The problem at this site is how to cover a largely greasy surface, made of helix faces and neighbouring strands, while accommodating the acidic side chains among them. The target is a putative quinol monooxygenase from Dehalobacter sp. DCM, and the binder is a nanobody.

Target sequence: MFQHILVVKIKEGALDSIIKAANIAAEATRKEPGNIFYNLLQPVEAADTVIFVEGWENESDFLVHVNGAACQKFGETMDPAVAGVPQAYACRVLA

Starting nanobody: QVQLVESGGGLVQAGGSLRLSCGASGTSFPVLKMGWYRQASGKQRELVASILLLGDTEYADSVKGRFTISRDNAKNTVYLQMNSLKPEDTAVYYCKAEAIGLWGLKDYWGQGTQVTVSS

Predicted structure:
């Protein structure tokens, strides 16, 4: 099992467009082979931050996903909305 | 931007061994897949071996049992141990890294290192 966590600071006013685009991306992603879950989160103490958490059966399924159309389409929304440098964690599941 | 630095190529007699190294720098994003490709004179570049972040590997049939790919994730470095070398293994060997960009994978290539196997 493979999990990926992406932490993104966002520009003021971008959240609504991100939520709309993320709902479309999540619907497509959850149908992809090997997807276990796909969630967009906001820390309750950090309104300028969104977190994507994804679970995949295999790392190779995640690689197919990141090369896919759903990711490219979502990137068109996210590129102008990002403030600063995102942080990403590629994780094995320990427990 | 990912920068790749290759080393370990050279001239070796058939039956000999070489070890290639490639270090990746210049990214705070995970380098999900690293690998080695080769291009012999007059031919297309072909996959030799690749390795995912969690260690899953793929090899070209022509090198299985002779070549071993490995990686050190703390150093973002990939290695190719080449044993029982044949003249047909003569090529320029290129390191490839596939790193997450913001919303997709970006491919990065090294400049290549020559491997020459004499009979």
């Amino acid at each position: 099992m493979f999990q990926h966590i992406l932490v993104v600071k966002i520009k003021e006013g971008a959240l609504d467009s991100i939520i709309k685009a993320a709902n479309i991306a999540a619907e497509a992603t959850r149908k992809e082979p090997g997807n276990i879950f796909y969630n967009l989160l906001q820390p309750v103490e950090a309104a300028d931050t969104v977190i994507f958490v994804e679970g995949w059966e295999n790392e190779s399924d995640f690689l197919v996903h990141v090369n896919g159309a759903a990711c490219q389409k979502f990137g068109e929304t996210m590129d102008p909305a990002v403030a600063g440098v995102p942080q990403a964690y590629a994780c094995r599941v320990l427990a | 931007q990912v920068q790749l630095v290759e080393s370990g190529g050279g001239l070796v007699q058939a039956g000999g061994s070489l070890r290639l190294s490639c270090g990746a720098s210049g990214t705070s994003f995970p380098v999900l897949k690293m690998g080695w490709y080769r291009q012999a004179s007059g031919k297309q570049r072909e996959l030799v071996a690749s390795i995912l972040l969690l260690g899953d590997t793929e090899y070209a049939d022509s090198v299985k049992g002779r070549f071993t790919i490995s990686r050190d994730n703390a150093k973002n470095t990939v290695y190719l141990q080449m044993n029982s070398l044949k003249p047909e293994d003569t090529a320029v060997y290129y390191c490839k890294a596939e790193a997450i960009g913001l919303w997709g994978l970006k491919d990065y290539w090294g400049q290549g290192t020559q491997v020459t196997v004499s009979s």

Structures and effects on binding are all computed, not measured. Numbering runs sequentially along each chain, not by an antibody scheme. Each step changes the best design so far, which I call the baseline.

We begin with L52→V in the binder's CDR2, and the predicted verdict is worse binding. Leucine lies against E59, S60 and L63 on a target helix. Valine is shorter and may not span that patch, but the model cannot place this variant reliably, so that is only an inference.

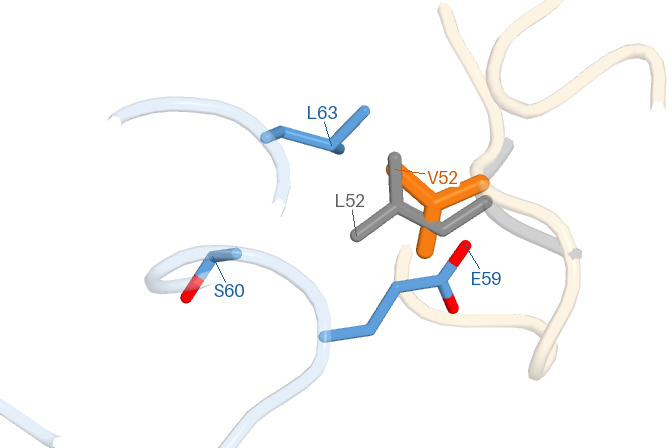
Close-up of L52→V by target E59, S60 and L63, with the old side chain gray, the new one orange and target residues blue. Here and below, any dashes link polar atoms that lie close in one sampled model; the text follows the consensus of the predictions, so the two can differ.

Following L54→N, also in CDR2, predicted affinity falls sharply. Leucine rests against target F2 and R92 while its backbone hydrogen-bonds to target E59. Asparagine yields no trustworthy complex; a polar amide is probably a poor partner for the phenyl ring.

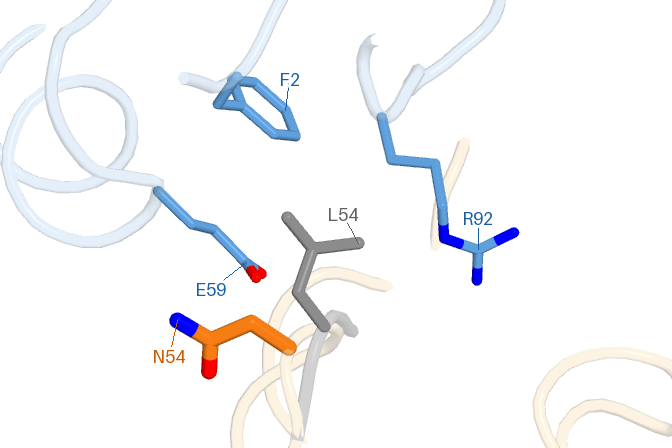
Close-up of L54→N with target F2, E59 and R92.

As for G104→K in CDR3, the binder is predicted to bind better. Both residues only graze target V66, so the contacts do not explain the gain. Lysine might restrict the loop or complement the nearby acidic surface. K104 enters the baseline.

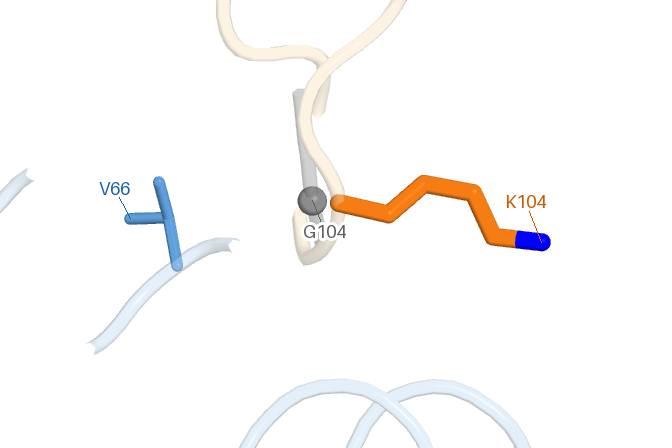
Close-up of G104→K with target V66.

Against that baseline, I100→L in CDR3 leaves modelled affinity about level. Either isomer covers target F62 and V66, although binder L54 loses its nonpolar contact with target E59. Branching seems to matter little here, and isoleucine stays.

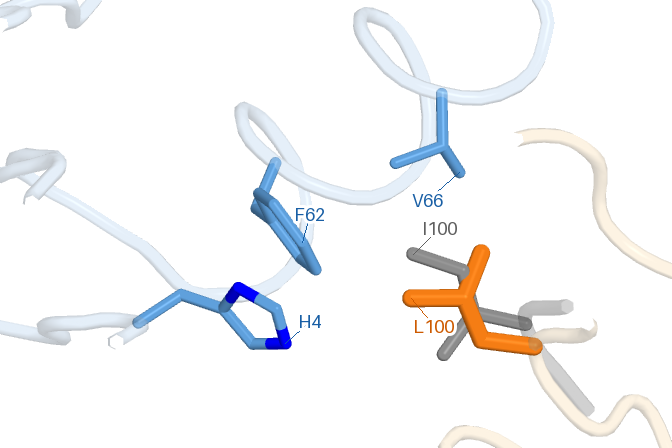
Close-up of I100→L with target H4, F62 and V66.

For L54→K, the computed verdict is much worse binding. Leucine's contacts with target F2, E59 and R92 give way to an uncertain placement. Pairing lysine with E59 looks attractive on paper, but the charge would also sit near R92 and an aromatic ring that leucine seems to suit.

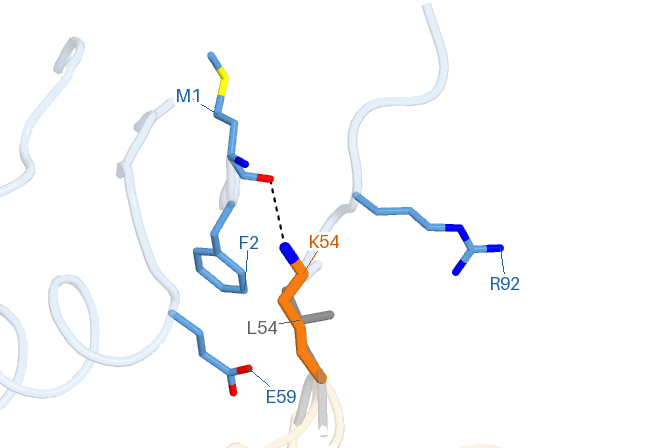
Close-up of L54→K with target M1, F2, E59 and R92.

With L52→R and K104→V together, expected affinity drops steeply, and no dependable arrangement emerges. Arginine puts a long, charged group where leucine met target L63, while valine removes the favourable lysine beside target V66. Either change could be responsible.

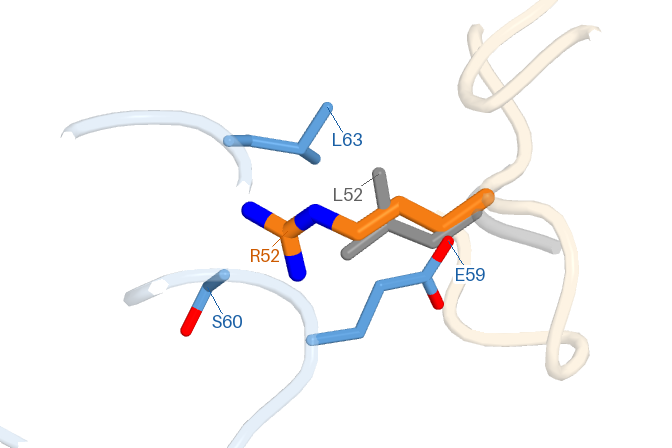
Close-up of L52→R with target E59, S60 and L63.

With K33→R in CDR1 and L54→V, the binder should bind about as well as before. Position 33 only brushes target L63 either way. Valine gives up target R92 but keeps F2, E59 and the backbone hydrogen bond, suggesting that a smaller hydrophobe can serve, at least alongside R33. Neither change is kept.

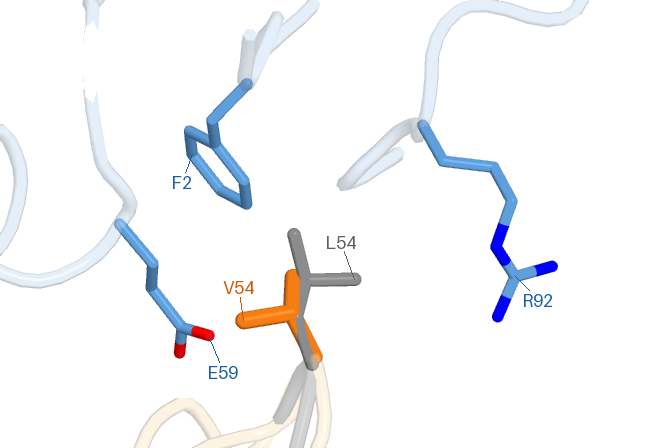
Close-up of L54→V with target F2, E59 and R92.

P30→I in CDR1 holds predicted affinity near the baseline. Proline sits on the target strand at A88 and A90, and isoleucine adds Y89. However, binder F29 loses target P86 and A88, and binder I100 loses target F62. Gains and losses plausibly cancel, and proline remains.

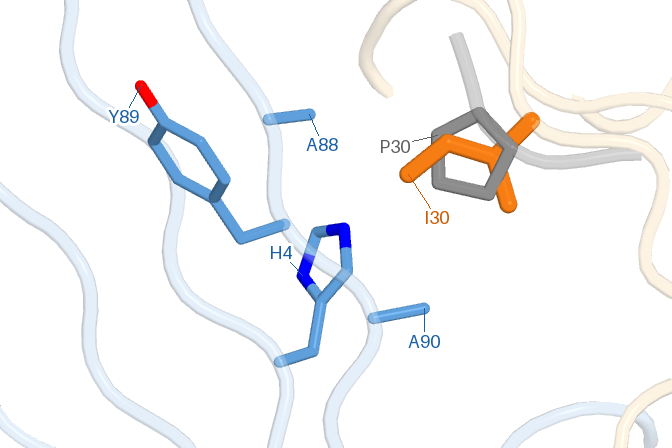
Close-up of P30→I with target H4, A88, Y89 and A90.

The prediction for L54→D with E98→K is weaker binding. Aspartate keeps the backbone bond to target E59, but abandons F2 and R92 and brings its own negative charge close to that glutamate. Binder L102 and L105 also lose target L6 and N67, respectively. Position 98 in CDR3 makes no lasting contact either way, so I suspect the aspartate, though it is not isolated.

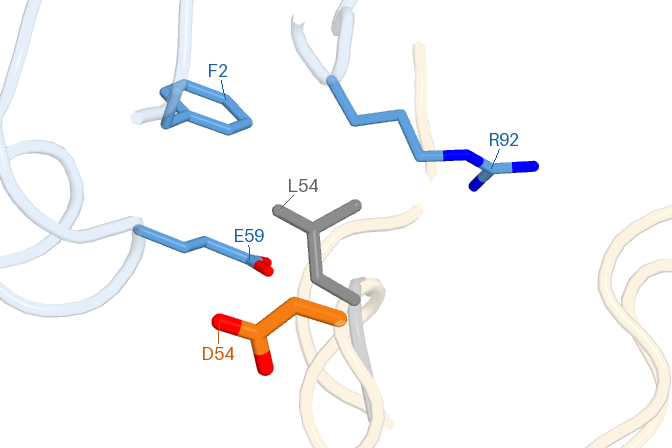
Close-up of L54→D with target F2, E59 and R92.

After L53→S in CDR2, computed affinity rises. Leucine engaged target E59 only through its backbone; serine keeps that bond and adds one from its side chain. A small hydroxyl is a natural partner for a carboxylate, which probably explains the gain. Binder P30 also picks up target Y89, while binder L105 loses target N67. S53 joins K104 in the baseline.

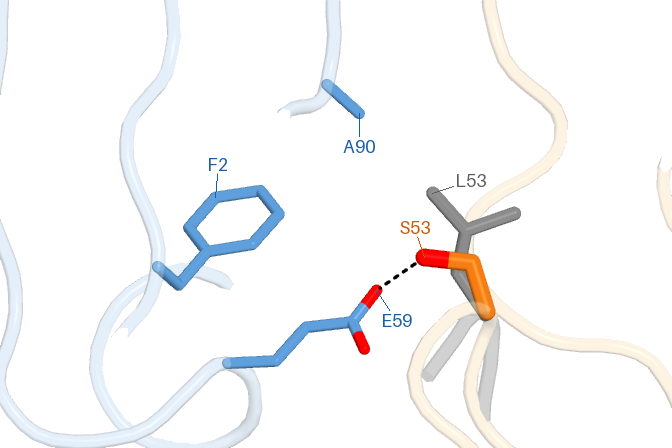
Close-up of L53→S with target F2, E59 and A90.

When I100→L is tried on this background, the binder is expected to bind much as before. Leucine retains target F62 and V66 and now reaches H4, but the extra contact brings no clear benefit. Isoleucine is retained.

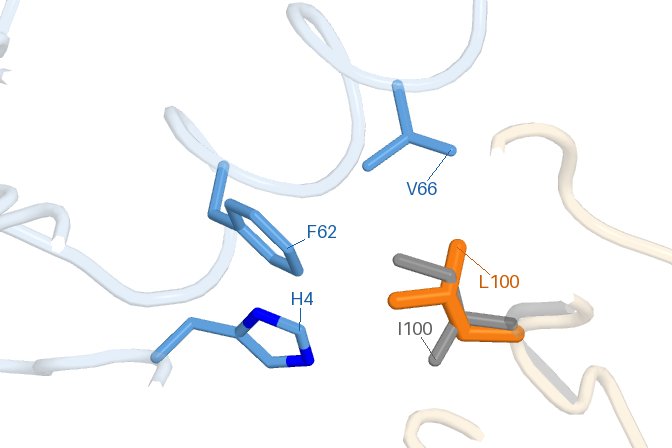
Close-up of I100→L with target H4, F62 and V66.

Relative to the baseline, P30→Y with L54→M lowers predicted affinity. Methionine reproduces leucine's contacts with target F2, E59 and R92. Tyrosine hydrogen-bonds to target E59 and keeps A90, but leaves A88 and Y89, and binder F29 loses A88 too. The weakened strand contact is the likelier cause, though this pair alone cannot establish it.

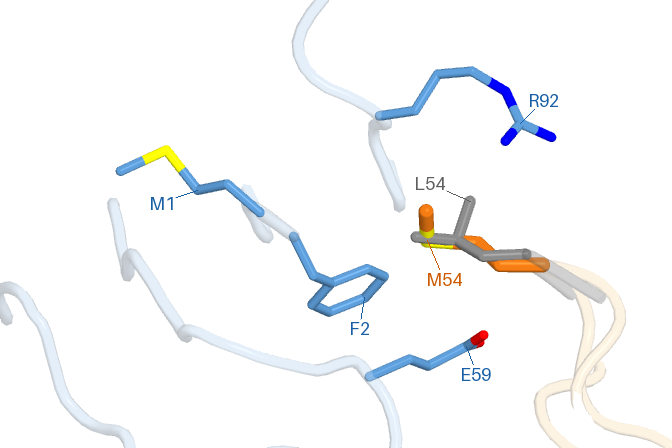
Close-up of L54→M with target M1, F2, E59 and R92.

For P30→L with L52→D, the modelled verdict is far weaker binding. Aspartate loses target S60 and L63 and crowds E59 with a like charge, and binder L54 loses its backbone bond to that glutamate. Leucine at 30 drops target Y89, while binder F29 drops target A88. New contacts from binder L32 to target E59 and binder L105 to target N67 evidently do not compensate. Repulsion is a reasonable suspect, but both changes may contribute.

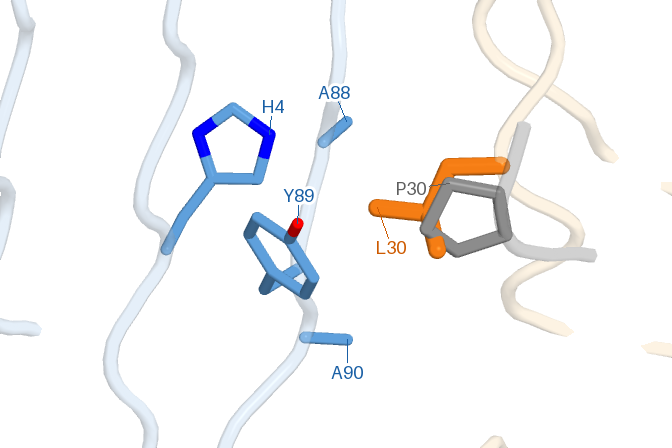
Close-up of P30→L with target H4, A88, Y89 and A90.

With P30→Y alone, predicted affinity decreases. Of proline's strand contacts, tyrosine keeps only target A90, and binder F29 again loses target A88, although binder L102 gains target D79. The ring seems to fit this spot poorly, and it can account for the earlier decline without help from M54.

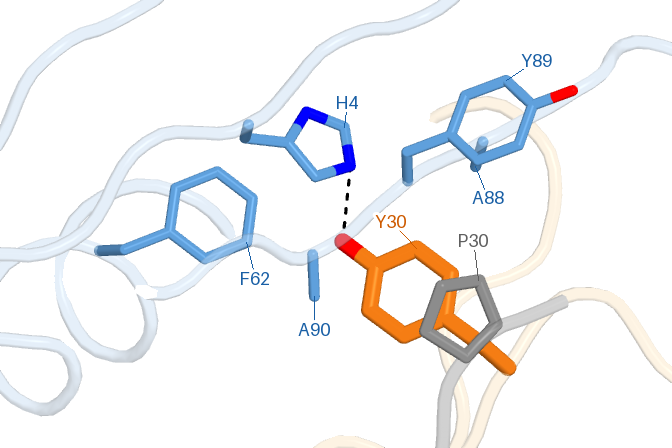
Close-up of P30→Y with target H4, F62, A88, Y89 and A90.

As for A99→I with G101→P, both in CDR3, the binder comes out binding better in the model. Position 99 has no stable target contact before or after. Proline just skims target P86, which glycine did not, and binder F29 gains target V85. A β-branched residue and a proline could stiffen the loop in a useful shape, but I cannot credit either separately. Both are carried forward.

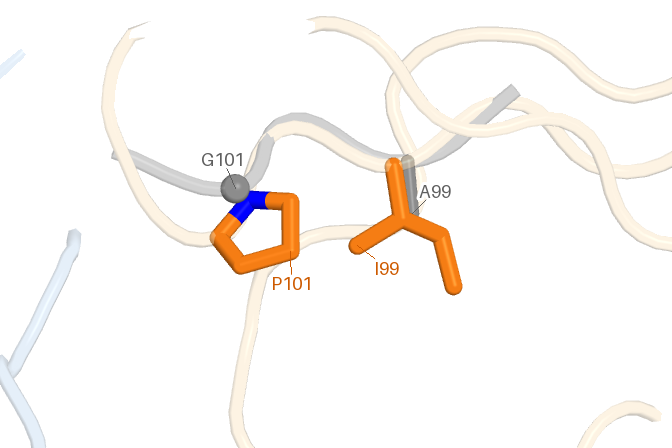
Close-up of G101→P and A99→I, with no target residue near enough to be drawn.

On this baseline, P30→L reduces expected affinity. Proline lay along target A88, Y89 and A90, whereas leucine makes only glancing contact with A90. Binder F29 loses target V85 and P86, though binder L105 gains target V66. Proline probably helps position its neighbour as well as fitting the strand, so it stays.

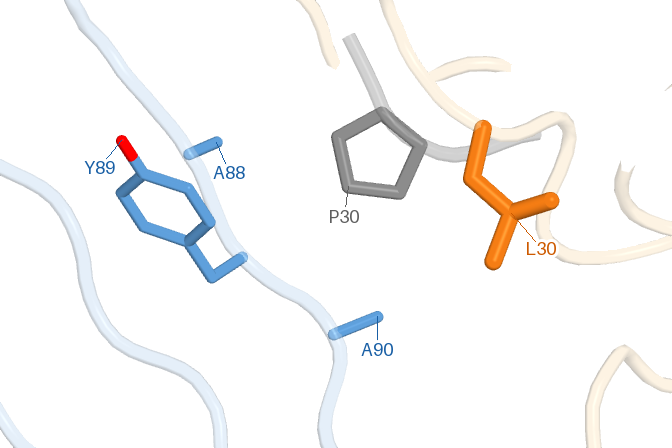
Close-up of P30→L with target A88, Y89 and A90.

The best design overall carries L53→S, A99→I, G101→P and G104→K. It is predicted to bind far better than the starting nanobody, and its interface is modelled with confidence.

Final nanobody: QVQLVESGGGLVQAGGSLRLSCGASGTSFPVLKMGWYRQASGKQRELVASILSLGDTEYADSVKGRFTISRDNAKNTVYLQMNSLKPEDTAVYYCKAEIIPLWKLKDYWGQGTQVTVSS

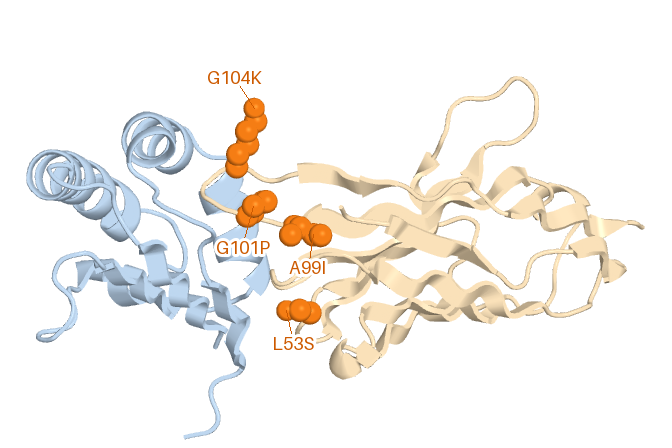
The whole final complex, with the target pale blue, the binder pale orange and side chains that differ from the start as orange spheres.

The predictions favor a hydrophobic interface with neutral hydrogen-bond donors aimed at target E59. In CDR2, that means serine at 53 and intact backbone bonds from 53 and 54. Position 52 does best as leucine against target S60 and L63, and 54 needs a nonpolar side chain against target F2. Every variant with a charge at 52 or 54 fares worse, as do valine at 52 and asparagine at 54.

In CDR1, the models favor compact proline at 30 on target A88 to A90, with F29 lying over target V85, P86 and A88. Isoleucine is tolerated at 30, but leucine and tyrosine are best avoided. Binder L32 covers target F62 and L63.

In CDR3, W103 nestles among target L6, F52, C71, F74, G75 and M78, and L102 meets target V82 and P86, though neither is varied here. Position 100 accepts isoleucine or leucine against target F62 and V66. Around these contacts, the predictions favor lysine over glycine at 104, and isoleucine at 99 paired with proline at 101, perhaps because they shape the loop that presents those hydrophobic side chains.